# Mutating a nanobody against a putative DNA binding protein

The target is a putative DNA binding protein from Enterobacterales: MNPERLKSARKTAKLSQEKLGVMAGIDEATARSRVSQYEKGFHTPSFELVKKFAMILNVPECYFYIVDDVFAAAVLQMYYTHQVPFLQHPDYEKLKQAEKLVDQLQKLIVELTNNSLR

The starting nanobody binder, numbered sequentially along its chain: QVQLVESGGGLVQAGGSLKVSCAASGRTFGIGLMAWFRQAPGKEREFVSGIFRDGDAVYADSVKGRFTISRDNTKNTVSLQMDSLKPEDTAVYYCAAFRAPNPGYSPDDPPVYWGQGTQVTVSS

Structure prediction before any mutation:
């Protein structure tokens, strides 16, 4: 795990080391020191603990394993905006167009089939 | 969207017990952590207890051994049984739901959903 990713994500979430650790299930007596050691690279959290950190901090688990700072920032931006190309279905634009056409057809059908009870 | 509704707050004597519950509705599949926070007047909101989808429960030290969190995934409810209540437990208790990382969520969905809060008052 890249320790700077944990620290950066925690600061963005505005959580203390103690609060993050307690929320992730670390004993409160050691939560601050254990999270501090993870953020300094002295110890590596288990993958189960990393999954809890990712959930609490609202980052994808992969973020913690990216070495390059520019790529890590790009991954976060794609994650938050859902503009990651590999996550977009190839037919997404076709789906959007189909939804628009269905809406137009539904409006036309209502107009053509509307009765005098209105 | 996820809507959270708390219930079960009220007034209780010191040493007494109270149970608060939170019902989640809407798009609940992506909720990975349900939690209780509390805020006393003039204090910051603090973490009380949480329960992950797999049933792992976590507690702040101030409530360990006195409070018990449970989760019913079929009813999408989380409950906090509060025993041996003390005047310092007096606060507004908020239910919170943390979404799991999931590409199916809209960019407009918040990472954490909050309830309206329920008042718990412990008289001496």

Every structure and effect on binding here is computed rather than measured.

## Trial 1: V58→T

Does V58→T in CDR2 sacrifice binding strength?

Result: No, predicted strength improves. The starting binder cannot be placed reliably, whereas T58 hydrogen-bonds to the backbone of target M23 and rests against M23 and G25. Threonine keeps valine's shape but offers a hydroxyl, which may anchor the loop. This becomes the template, the best design so far.

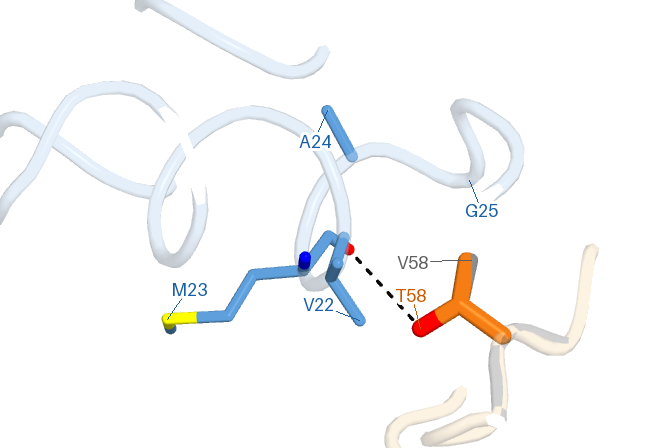
V58→T near target M23 and G25, with the old binder overlaid on the new pose (old side chain gray, new orange, target blue). Dashes in these pictures mark polar contacts in a single prediction; the text follows the consensus of the predictions, so the two can differ.

## Trial 2: F98→Y/Y105→V

Does F98→Y/Y105→V in CDR3 strengthen binding?

Result: No, predicted binding stays about the same, and the template stands. Binder position 98 keeps target I56 but trades M23 for M55. Position 105 retains its backbone hydrogen bond to target H82 and adds packing there.

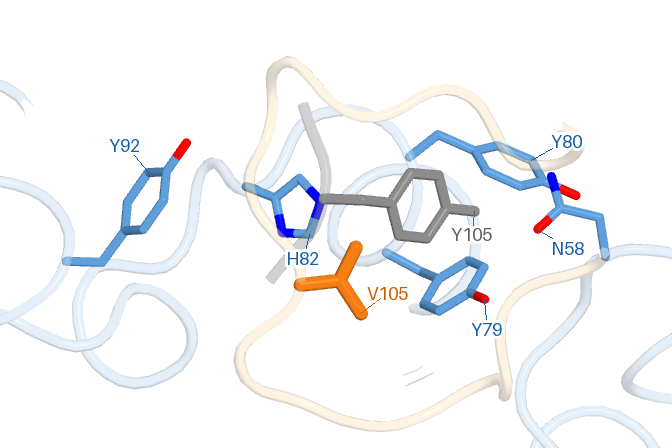
Y105→V near target Y79, H82 and Y92.

## Trial 3: G104→R/Y105→V

Is the CDR3 variant G104→R/Y105→V predicted to bind more strongly?

Result: Yes, modelled binding is stronger, and both mutations join the template. Binder R104 finds no lasting partner and V105 keeps the backbone bond to target H82, so their contacts leave the gain unexplained. Nearby, binder P101 now reaches target E61.

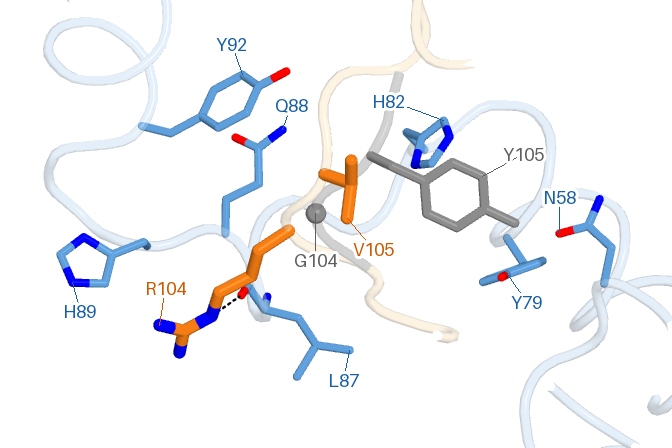
G104→R/Y105→V near target H82, L87 and Y92.

## Trial 4: F52→D/P111→L

How does F52→D/P111→L affect recognition of the target?

Result: Predicted recognition suffers greatly, so the template stays. Binder F52 in CDR2 lies against target K52 and M55, and P111 in CDR3 against target N58; the variant has no dependable pose. Losing aromatic packing could be costly, but neither mutation is tested alone.

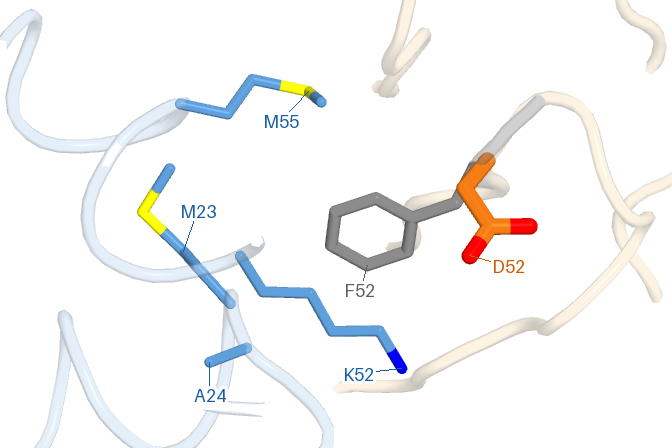
F52→D, overlaid on the template's pose, near target K52 and M55.

## Trial 5: L33→P/P101→L

Say we engineer L33→P/P101→L into the binder. Gain, loss, or no real change?

Result: A large predicted loss, and both are dropped. In the template, L33 in CDR1 grazes target M55 and I56, while P101 sits against target A54, M55 and E61. The variant docks uncertainly, perhaps because adding or removing proline reshapes a loop.

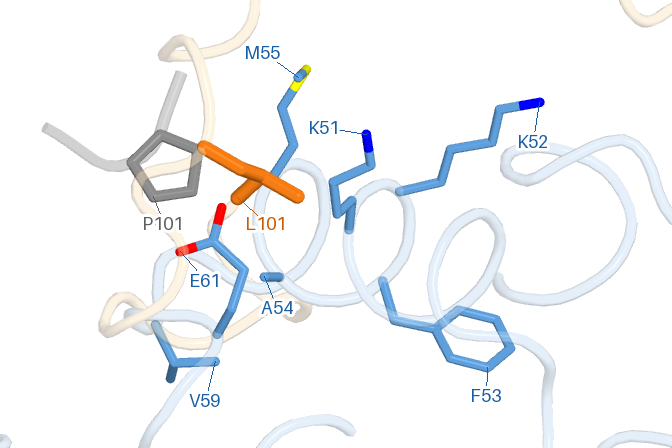
P101→L, overlaid on the template's pose, near target A54, M55 and E61.

## Trial 6: A100→F

Does A100→F in CDR3 sacrifice binding strength?

Result: No, predicted strength improves, and F100 enters the template. Alanine hardly reaches target M55, whereas the ring packs against it, a plausible benefit since methionine pairs well with aromatics. Binder F98 also gains target M55, and binder T58 bonds to the backbone of target V22.

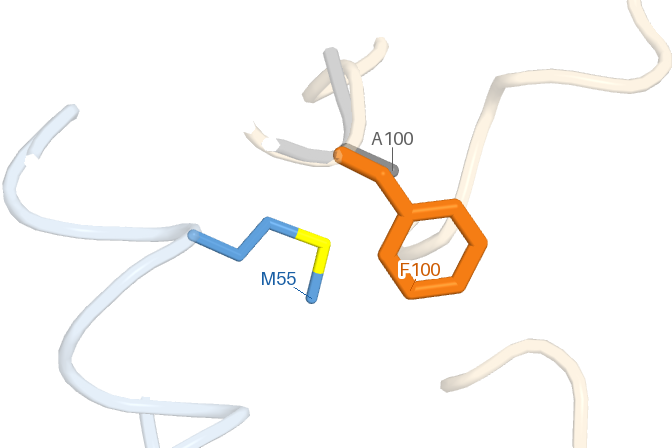
A100→F beside target M55.

## Trial 7: Y59→V/P111→R

Does Y59→V/P111→R strengthen binding?

Result: No, predicted binding gets much weaker, and the template stands. Binder position 59 in CDR2 still brushes target V22, and position 111 still meets target N58, so the contacts do not explain the drop.

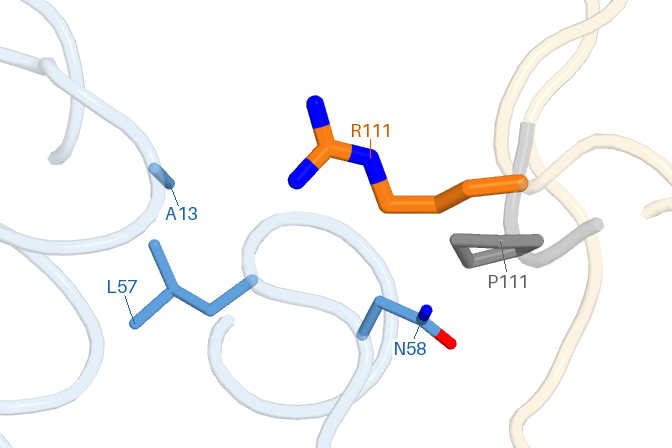
P111→R near target L57 and N58.

## Trial 8: D109→N

Is the D109→N variant predicted to bind more strongly?

Result: No, modelled binding is far weaker, so the template keeps D109. Neither side chain steadily touches the target. Elsewhere, binder P107 loses target H82 while other contacts form, suggesting that the charge influences CDR3's shape.

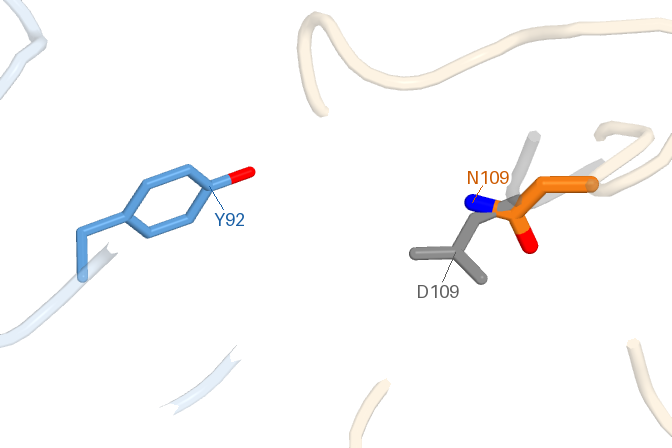
D109→N with target Y92.

## Trial 9: Y59→M/F98→Y/F100→D/P107→R

What does Y59→M/F98→Y/F100→D/P107→R do to recognition?

Result: Predicted recognition improves, and the template takes all four. Binder D100 gives up most of the contact with target M55, while the other three keep their partners. Framework F37 gains target M23, and binder P101 trades target V59 and Y79 for E61. No single mutation can claim the credit.

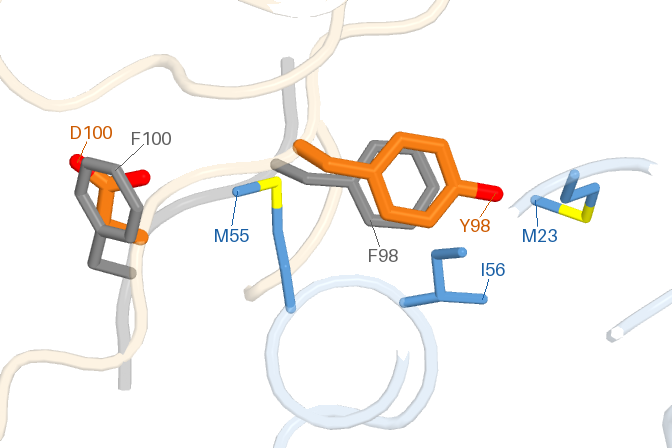
F98→Y/F100→D near target M23, M55 and I56.

## Trial 10: R53→Q

Say we introduce R53→Q in CDR2. Gain, loss, or no real change?

Result: No real predicted change, and the template keeps R53. Neither residue holds a target contact, which may be why the charge matters little.

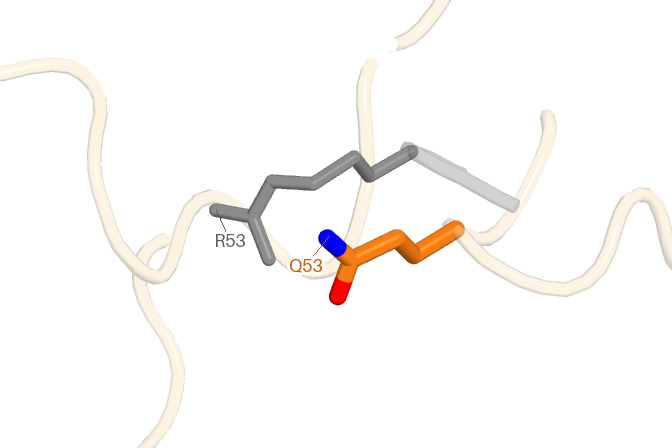
R53→Q, with no target residue close enough to draw.

## Trial 11: R104→G

Does R104→G sacrifice binding strength?

Result: Yes, predicted strength falls sharply, so R104 stays. In the current template it leans on target L87, a contact glycine loses. Arginine's long hydrocarbon stem probably suits leucine, and glycine may also loosen the loop.

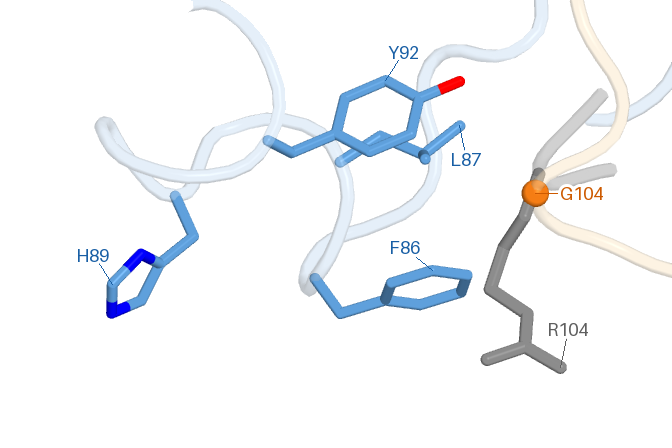
R104→G near target F86 and L87.

## Trial 12: M59→Y/D100→F

Does M59→Y/D100→F strengthen binding?

Result: No, predicted binding weakens greatly, and the template stands. Light contacts with target V22 and M55 give way to an unreliable pose. Both aromatics served in an earlier template, so their effect appears to depend on binder positions 98 or 107, which have since changed.

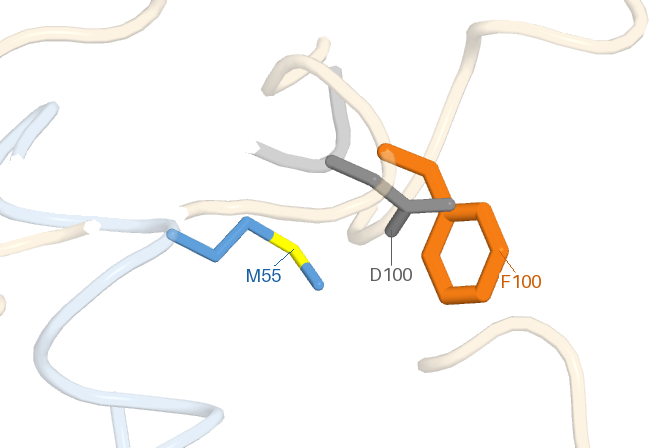
D100→F, overlaid on the template's pose, beside target M55.

## Trial 13: T58→D/P103→A

Is the T58→D/P103→A variant predicted to bind more strongly?

Result: No, it is expected to bind far more weakly and is set aside. Binder T58 bonds to target V22's backbone, while P103 packs against target Y79 and L87; the variant has no convincing placement. Aspartate cannot donate threonine's hydrogen bond and alanine offers less surface, so either could be responsible.

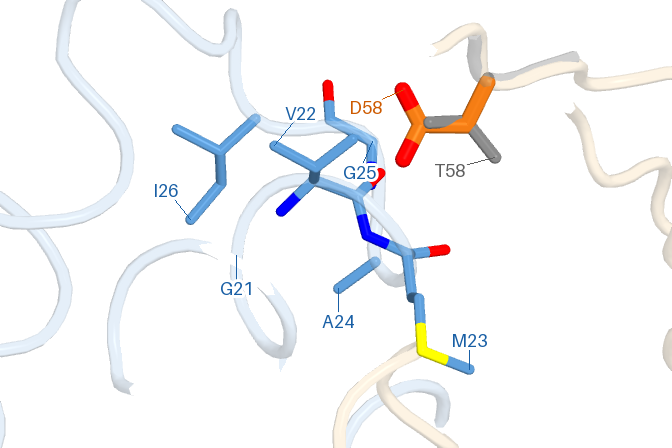
T58→D, overlaid on the template's pose, near target V22 and M23.

## Trial 14: L33→I

How does L33→I affect recognition?

Result: Predicted recognition suffers badly, so L33 remains. Isoleucine presses closer to target M55 and I56, but binder F37 and Y98 both lose target M23. Branching nearer the backbone may shift the binder, gaining one patch at another's expense.

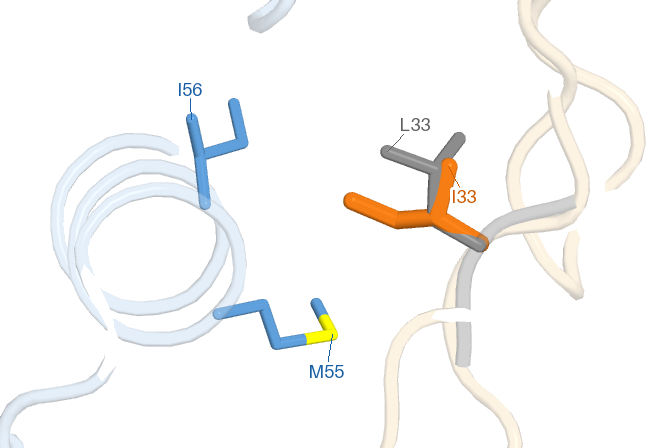
L33→I beside target M55 and I56.

## Trial 15: L33→Y/P101→R

Say we engineer in L33→Y/P101→R. Gain, loss, or no real change?

Result: A large predicted loss, leaving the template unchanged. Both original residues border target M55, and the variant cannot be placed with confidence. The bulkier side chains may crowd that helix.

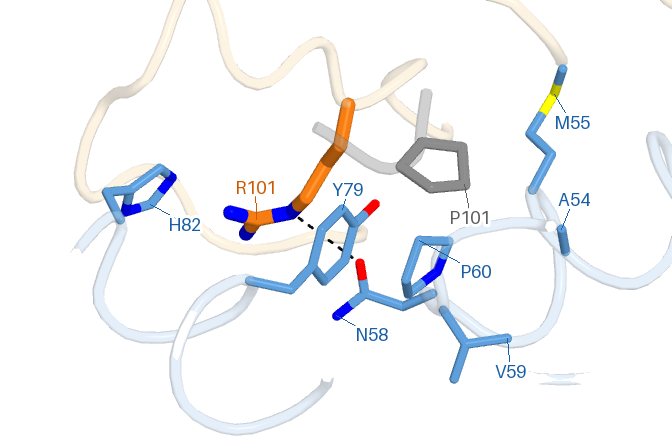
P101→R near target A54, M55 and V59.

## Trial 16: P101→S/S106→L

Does P101→S/S106→L in CDR3 sacrifice binding strength?

Result: No, predicted strength improves, and both join the template. Binder S101 replaces proline's packing with hydrogen bonds to the backbone of target M55 and V59. Binder S106 only skims target H82, whereas L106 packs against H82 and K96. Either change could contribute.

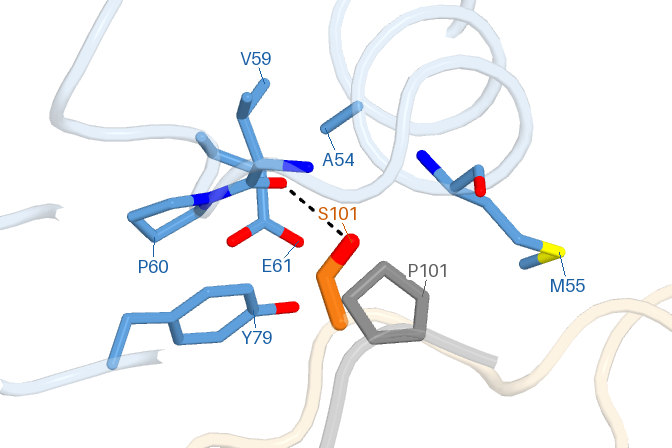
P101→S near target M55 and V59.

## Trial 17: S101→V

Does S101→V strengthen binding?

Result: No, predicted binding gets weaker, so S101 stays. Valine touches target A54, M55, P60, E61 and Y79 but loses serine's hydrogen bonds. Broader packing apparently fails to compensate.

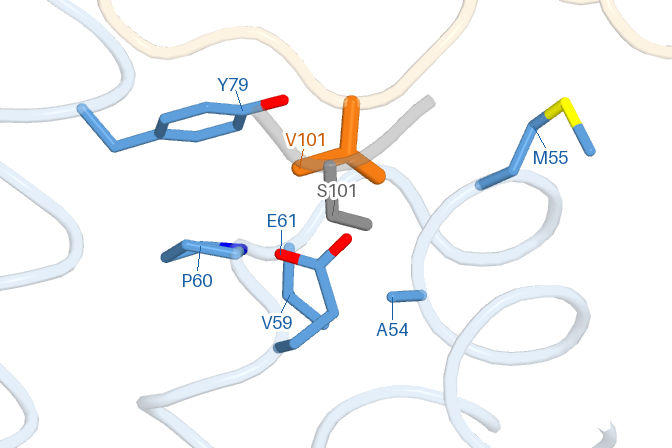
S101→V near target M55, V59 and E61.

## What this target wants

The best design, from trial 16, is predicted to bind far better than the start: QVQLVESGGGLVQAGGSLKVSCAASGRTFGIGLMAWFRQAPGKEREFVSGIFRDGDATMADSVKGRFTISRDNTKNTVSLQMDSLKPEDTAVYYCAAYRDSNPRVLRDDPPVYWGQGTQVTVSS

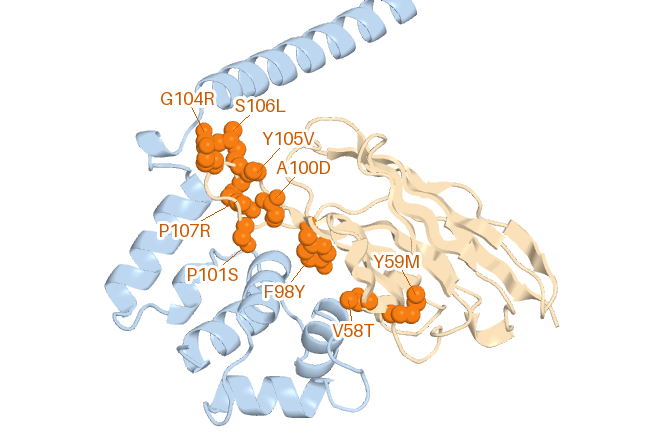
The final complex, with the target pale blue, the binder pale orange and side chains that differ from the start as orange spheres.

The predictions favor small hydroxyl side chains that reach the target's backbone: binder T58 at target M23, and binder S101 at target M55 and V59. Around them, binder aromatics F37, F47, F52 and Y98 cover the hydrophobic surface of target V22, M23, M55 and I56.

Further along CDR3, they favor side chains with reach: R104 on target L87, L106 on target H82 and K96, and R107 on target Y79 and Y80, though only position 104 is tested alone. Binder R27, D56 and K64 form modelled salt bridges with target E99, K52 and D27, respectively.

The predictions argue against binder I33, V101, G104 and N109. Paired mutations also counsel caution with aspartate at binder positions 52 and 58, bulk at 101, and replacing P111.